Client: My target is the stress-response A/B barrel domain-containing protein from Serpula lacrymans var. lacrymans: MTIHHIVLYKLLPEATEENLESIKNEVRLLGVKIPQIKEVKVGHSIFNPLGQGFDDGVIFVFDNEDDLNAYRVHEAHISYQQFSGPYLKDKLIFDIEVDD

My starting antibody Fv, numbered sequentially along each chain, is: VH: DVQLQESGPSLVKPSQTLSLTCSVTGDSITSGYWSWIRKFPGNRLEYMGYVNHNGFTLYNPSLKSRISITRDTSKNQYYLDLNSVTTEDTATYYCANIARGYWGQGTLVTVSA VL: DIVLTQSPATLSVTPGNSVSLSCRASQSVDADLHWYQQKSHESPRLLIKYAKALDSGIPSRFSGSGSGTDFTLSINSVETEDFGMYFCQQDFLGLPTFGGGTKLEIK

Structure prediction before any mutation:
């Protein structure tokens, strides 16, 4: 059983391609900086007519909820939010337990 | 132990530049996000902006082009410059690294003629 | 910007009694809501991270609850050293924003 922390973003129109690439790179670095993260997948929306306008998404995999909670309060995660937050119009968090 | 200490003038005249220094001991400003936050009379807090380890800055849009946050890593200090101040800029100014839970003790800056 | 509205503005309590302080966000901040204490002539002190996690060294009489838009800081059996200002802060979207604070004072 693992926890999949799913984060969907709506981007502000003023976010540039350089800003978005930097955000993707910082998200990938969270997987290096935070040992509780088992896997990080970051991507851009493909054809999603029912996607409600979300542009990008991230999936983080954790072994359990305690590891997710350690990530939440980790300095690297909080710093990432300061870096990325000004480029985001909206964010949706959806956490699921996966039998694997 | 980590300490952040604000220094600078306590009184600034309108239209001048408010300049403050944050001296950091016990940790290096070459990593992390180093910010300025102010508390107005009436206890409203406003996040002003940060400078990070790469020298990247991000500022509150409400301050527009009036704000500049810079650093000197050799002195382990970072700075606030706020241009063209008015009496509405009277506040207690804090340097902080909120991700690490660090706050200075604050310095009251009064803007008056 | 996400607006955090704290209530009440002032809360008077006799030591030994319990209190709850409210923080309401103008839109969901998930659980990215933090609580600070600021006593007179002191720097802000982080109490609660991520809605519910006590920071290191914070007494267990403090607790946090809530998610989304409605958050509560509870102090069970208030002690004399607990009087002061309490404010919430979000870092979910945009730059960090803060609530207007609740002053906890002796009744």
């Amino acid at each position: 059983m693992t926890i999949h922390h799913i984060v969907l973003y709506k981007l502000l129109p003023e976010a540039t391609e350089e800003n978005l690439e930097s955000i993707k790179n910082e998200v990938r670095l969270l997987g290096v900086k935070i040992p509780q993260i088992k896997e990080v997948k970051v991507g851009h929306s493909i054809f999603n007519p029912l996607g409600q306008g979300f542009d990008d998404g991230v999936i983080f995999v954790f072994d359990n909820e305690d590891d997710l909670n350690a990530y939440r309060v980790h300095e690297a995660h909080i710093s990432y939010q300061q870096f990325s937050g000004p480029y985001l119009k909206d964010k949706l968090i959806f956490d699921i337990e996966v039998d694997d | 132990d980590v300490q952040l200490q604000e220094s600078g003038p306590s009184l600034v005249k309108p239209s001048q530049t408010l300049s403050l220094t944050c001296s950091v001991t016990g940790d290096s400003i070459t990593s992390g996000y180093w910010s300025w936050i102010r508390k107005f009379p009436g206890n409203r807090l406003e996040y002003m902006g940060y400078v990070n380890h790469n020298g990247f800055t991000l500022y509150n849009p409400s301050l527009k082009s009036r704000i500049s946050i810079t650093r000197d890593t050799s002195k382990n200090q970072y700075y606030l410059d706020l241009n063209s101040v008015t009496t509405e800029d009277t506040a207690t100014y804090y340097c902080a690294n909120i991700a690490r839970g660090y706050w200075g003790q604050g310095t009251l800056v009064t803007v008056s003629a | 910007d996400i607006v955090l509205t704290q209530s009440p503005a002032t809360l008077s309590v006799t030591p030994g009694n319990s209190v709850s302080l409210s923080c309401r966000a103008s839109q969901s901040v998930d659980a990215d809501l933090h609580w600070y204490q600021q006593k007179s002539h002191e720097s802000p002190r982080l109490l609660i991270k991520y809605a519910k996690a006590l920071d290191s060294g914070i007494p267990s009489r403090f607790s946090g609850s809530g998610s989304g838009t409605d958050f509560t800081l509870s102090i069970n059996s208030v002690e004399t050293e607990d009087f002061g200002m309490y404010f919430c802060q979000q870092d979910f979207l945009g730059l960090p924003t803060f609530g207007g604070g609740t002053k906890l004072e002796i009744k």

Consultant: Every structure and outcome here is a prediction, not a measurement.

Client: Is A to Q at heavy position 99 bad news for binding?

Consultant: Yes, very bad in the prediction. A99, in CDR-H3, rests against target I78, and with glutamine no reliable pose emerges. The space probably suits a small side chain.

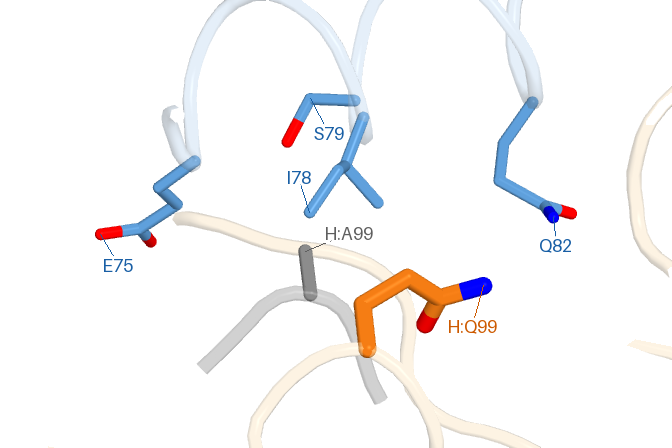
Heavy A99Q near target I78 and Q82, with old side chains gray, new ones orange and target residues blue. Throughout, dashed lines are the polar contacts of just the one model drawn; the discussion ignores those that don't recur across predictions.

Client: Can I order L to P at light position 95 without risking binding?

Consultant: No, predicted binding drops. Leucine in CDR-L3 lies against target P86, which proline only grazes. New contacts elsewhere apparently don't compensate.

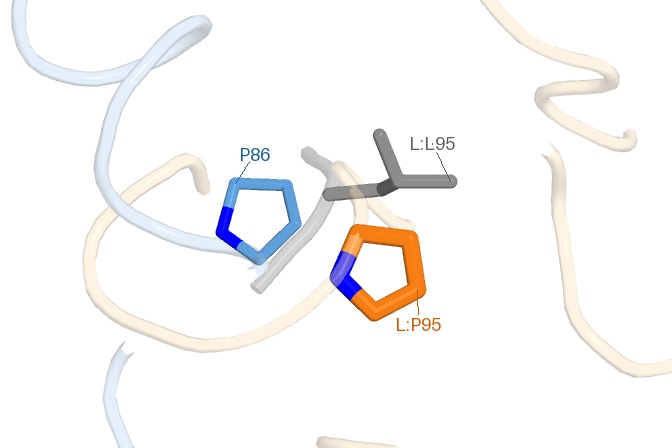
Light L95P beside target P86.

Client: Does F to E at light position 92 make a tighter or looser binder?

Consultant: Much looser, as modelled, with no dependable pose. F92 covers target K91 and I93 and hydrogen-bonds to K91 through the backbone. Glutamate might seem a match for lysine, but its charge may sit poorly beside I93.

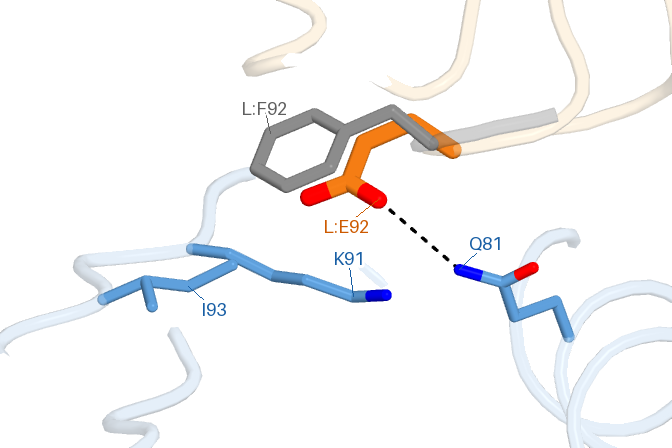
Light F92E near target K91 and I93.

Client: Is the binder worse with I to T at heavy position 98 and A to Q at 99?

Consultant: Yes, far worse in the prediction. The contacts of I98 with target Q82 and A99 with target I78 give way to an uncertain pose. Q99 does that alone, so threonine's effect is unknown.

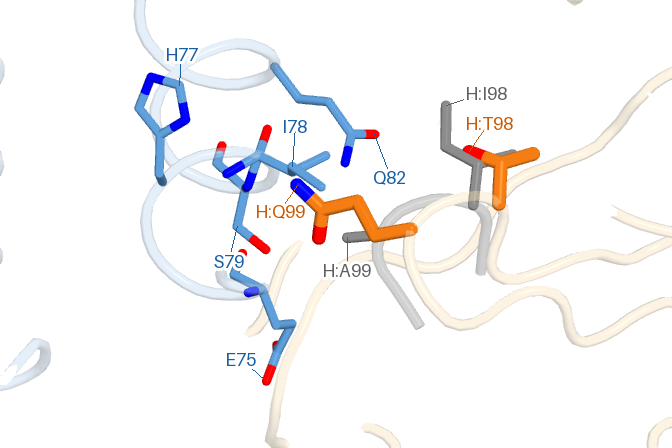
Heavy I98T and A99Q laid onto the earlier pose, near target I78 and Q82.

Client: Are F to A at light position 92 and G to T at 94 bad news?

Consultant: Yes, predicted binding falls sharply, without a settled pose. Alanine removes the ring covering target K91 and I93. G94 hydrogen-bonds to target G85, backbone to backbone, an approach threonine could obstruct. Either substitution could be responsible.

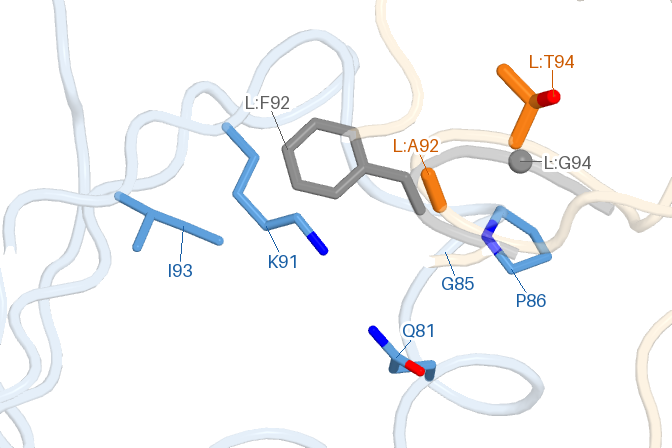
Light F92A and G94T near target G85, K91 and I93.

Client: Can I safely order L to R at heavy position 58 with G to S at light position 94?

Consultant: No, expect a large loss, with no trustworthy pose. Arginine brings charge to CDR-H2, where leucine meets nonpolar target P86, and serine may disturb the backbone bond to target G85. I can't separate their effects.

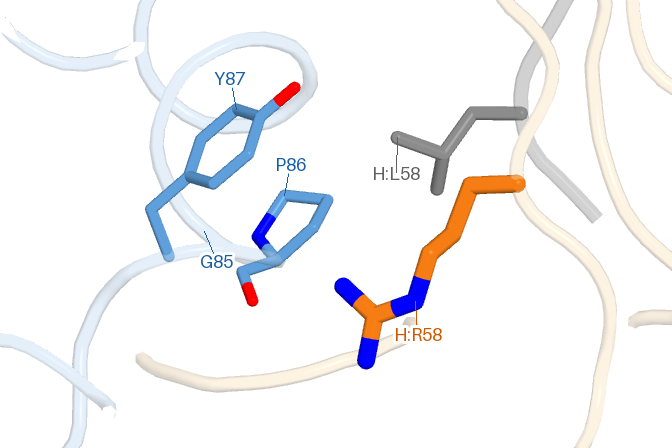
Heavy L58R near target P86 and Y87.

Client: Tighter or looser with L to F at heavy position 58 and L to I at light position 93?

Consultant: Predicted looser. F58 still meets target P86, and light I93 keeps leucine's contacts with target L88, D90 and K91. But heavy Y47 loses its hydrogen bond to target Q82, and light L95 leaves P86. Despite gains elsewhere, the changed shapes may unsettle these neighbors.

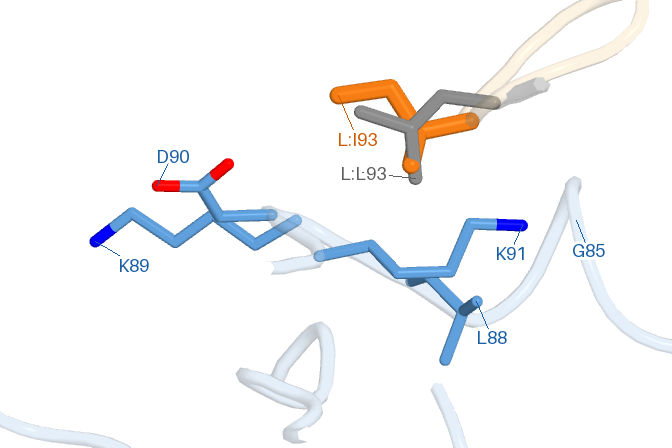
Light L93I near target L88, D90 and K91.

Client: Is binding worse with L to Y at light position 93 and G to R at 94?

Consultant: Yes, predicted far worse, and the pose is unresolved. Both add bulk where CDR-L3 touches target G85, L88, D90 and K91. Crowding is plausible, though neither substitution is isolated.

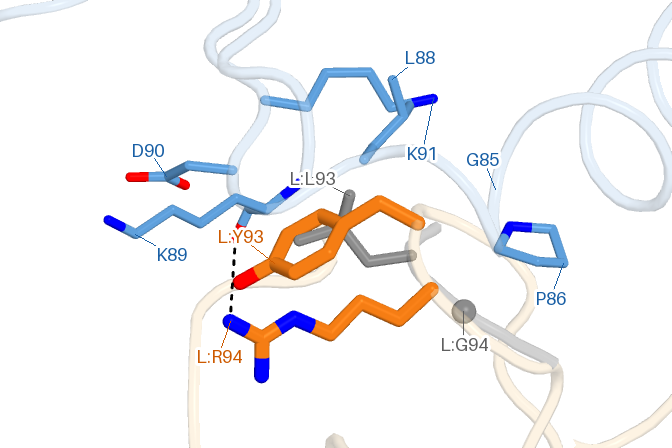
Light L93Y and G94R near target G85, L88 and K91.

Client: Is Y to R at heavy position 50 bad news?

Consultant: Yes, predicted binding weakens. Tyrosine only brushes target Q82 and F83, whereas arginine hydrogen-bonds to their backbone and lies against F83. However, heavy Y47 loses its bond to Q82, and burying a charge may cost more than the new bonds repay.

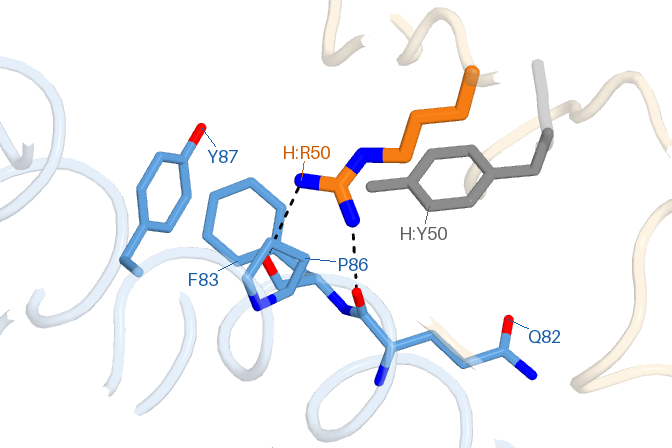
Heavy Y50R beside target Q82 and F83.

Client: Can I order H to Y at heavy position 53 without worry?

Consultant: Yes, predicted binding improves. Histidine has no consistent target contact, while the longer tyrosine hydrogen-bonds to target E26, probably extending the interface from CDR-H2. This becomes the baseline.

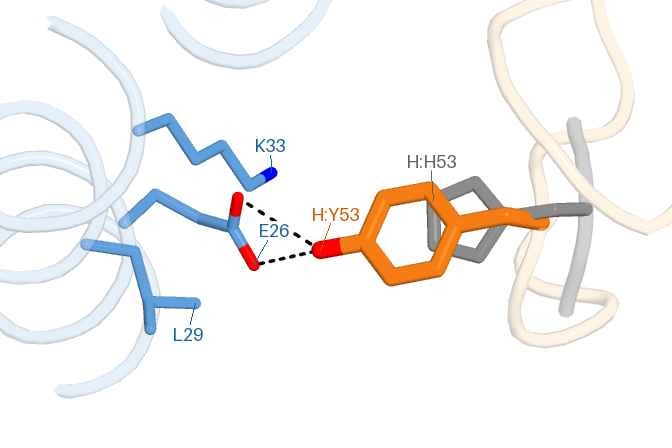
Heavy H53Y near target E26.

Client: Against that baseline, is Y to R at heavy position 50 with Y to F at light position 50 tighter or looser?

Consultant: Looser, as computed. Arginine again bonds to the backbone of target Q82 and F83, while heavy Y47 loses Q82. In CDR-L2, phenylalanine keeps tyrosine's packing against target R72, V73 and H77, but lacks the hydroxyl that bonds to H77 and the R72 backbone. Arginine is unfavorable alone, so phenylalanine's share is unclear.

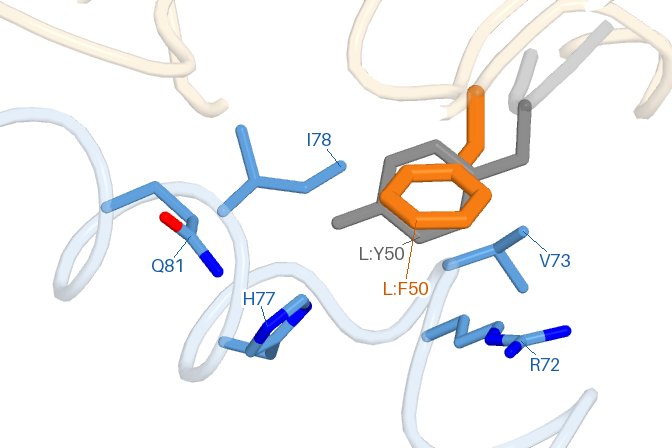
Light Y50F near target R72, V73 and H77.

Client: Is binding worse with Y to I at both heavy positions 33 and 53?

Consultant: No, it is predicted to be about the same. In CDR-H1, I33 preserves tyrosine's packing against target S79 and F83. I53 gives up the bond to target E26, but new contacts from heavy Y50 and N52 to F83 may offset that. The baseline stays.

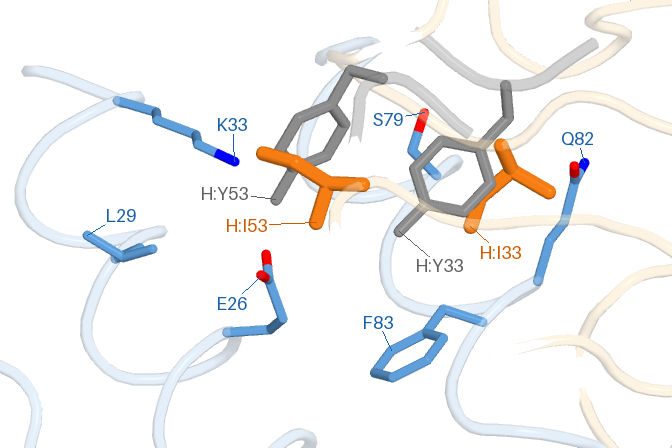
Heavy Y33I and Y53I near target E26, S79 and F83.

Client: Are D to N at light position 91 and L to I at 93 bad news?

Consultant: No, predicted good news, and both enter the baseline. Light I93 adds target K91 to leucine's current contacts with L88, K89 and D90. Aspartate rests against target Q81, while asparagine only skims Q81 and I78. Removing a partly buried charge may help, but some packing elsewhere disappears, and the contacts don't settle the cause.

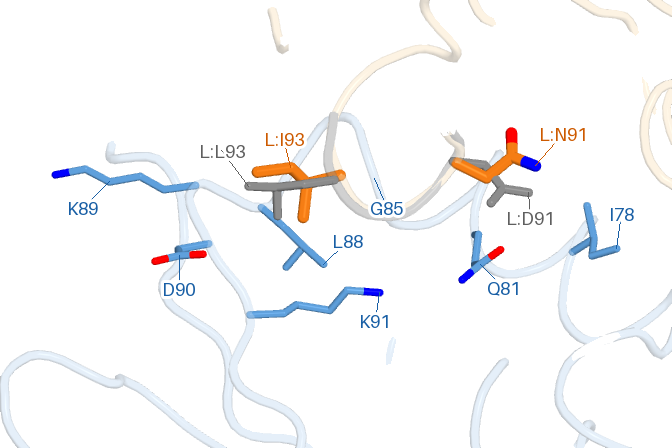
Light D91N and L93I near target Q81, L88 and K91.

Client: Can I safely order D to N at light position 30 with F to S at 92?

Consultant: Yes, modelled binding improves, so both carry forward. N30, in CDR-L1, keeps the contact with target I93. Serine trades the ring's packing for a hydrogen bond to target K91. Light D32 gains a salt bridge with K91, and light Q27 and N91 bond to the backbone of target K89 and I78, respectively. Removing the ring may make room for this network, though the substitutions arrive together.

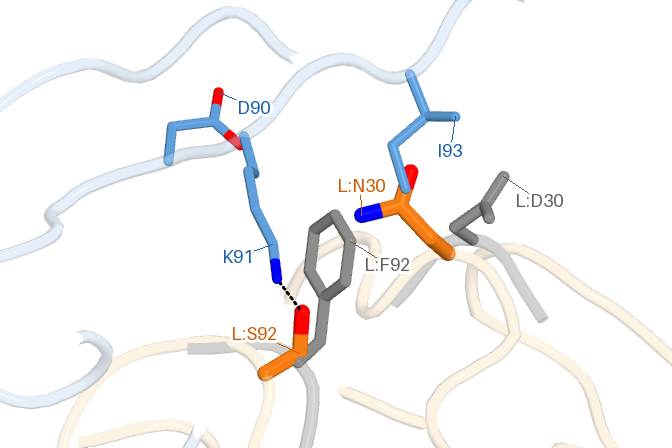
Light D30N and F92S near target K91 and I93.

Client: Tighter or looser with Y to K at heavy position 53 and L to V at 58?

Consultant: Predicted much looser. Lysine turns the hydrogen bond with target E26 into a salt bridge, valine still touches target P86, and light I93 loses target L88. Those small changes don't explain so large a drop.

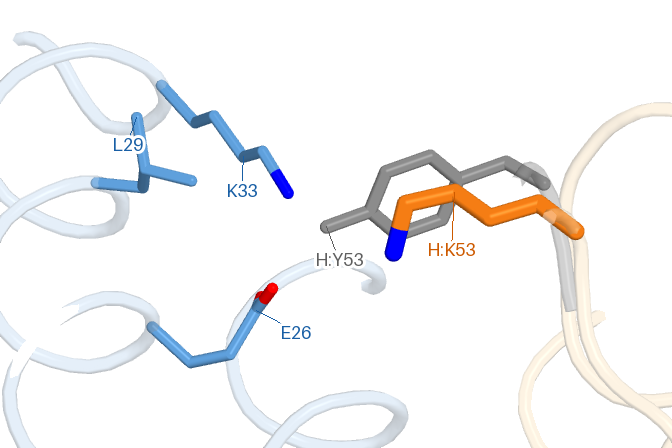
Heavy Y53K near target E26 and K33.

Client: Is binding worse with Y to S at heavy position 53 and S to Y at light position 92?

Consultant: Yes, far worse in the prediction. Serine loses target E26. Tyrosine restores aromatic packing on target K91 and I93, but the new polar links from light Q27, D32 and N91 vanish. That fits a ring obstructing the network, though losing E26 may contribute.

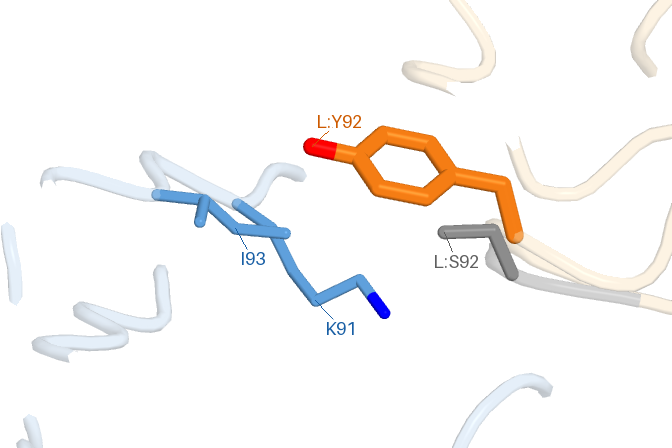
Light S92Y beside target K91 and I93.

Client: Is N to L at light position 30 bad news?

Consultant: Yes, predicted binding declines. Leucine keeps asparagine's contact with target I93 and adds K91. A nonpolar group may suit that lysine's polar surroundings poorly, but the contacts alone don't show why.

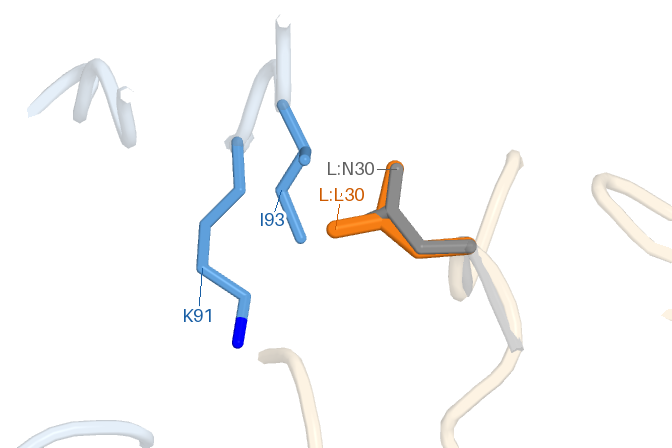
Light N30L beside target K91 and I93.

Client: Which design is best overall?

Consultant: The one with heavy Y53 and light N30, N91, S92 and I93. It is predicted to bind far better than the start, with a confidently modelled interface: VH: DVQLQESGPSLVKPSQTLSLTCSVTGDSITSGYWSWIRKFPGNRLEYMGYVNYNGFTLYNPSLKSRISITRDTSKNQYYLDLNSVTTEDTATYYCANIARGYWGQGTLVTVSA VL: DIVLTQSPATLSVTPGNSVSLSCRASQSVNADLHWYQQKSHESPRLLIKYAKALDSGIPSRFSGSGSGTDFTLSINSVETEDFGMYFCQQNSIGLPTFGGGTKLEIK

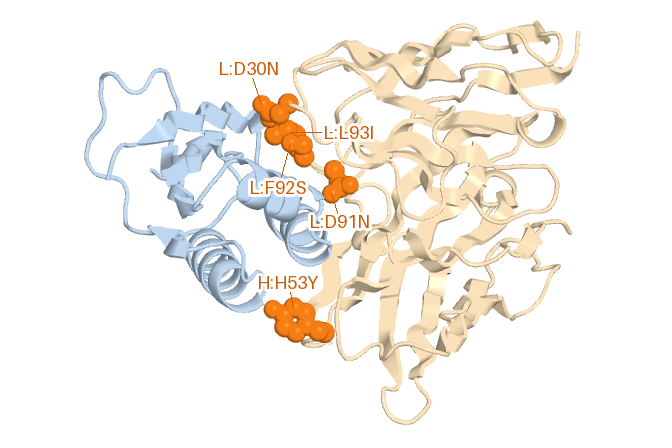
The final complex, target pale blue and binder pale orange, with side chains that differ from the start as orange spheres.

Client: What does this target want from a binder?

Consultant: Along the target's helical stretch from R72 to P86, the predictions favor close packing: small heavy A99 against I78, tyrosine or possibly isoleucine at heavy 33 against S79 and F83, heavy F56 on F83, and heavy L58 on P86. Heavy R100 supplies a positive charge for target E75, while hydroxyls on heavy Y47, heavy Y53 and light Y50 suit target Q82, E26 and R72, respectively.

At the target's strand, they favor aliphatic light I93 against L88 through K91, with small, polar light S92 and acidic light D32 engaging K91. Neutral, polar side chains at light 30 and 91 accompany this arrangement. Light 94 is best left as glycine, since every variant replacing it fares badly, although always alongside another substitution.

They disfavor glutamine at heavy 99, arginine at heavy 50, glutamate at light 92, proline at light 95 and leucine at light 30. An extra contact alone doesn't ensure better predicted binding.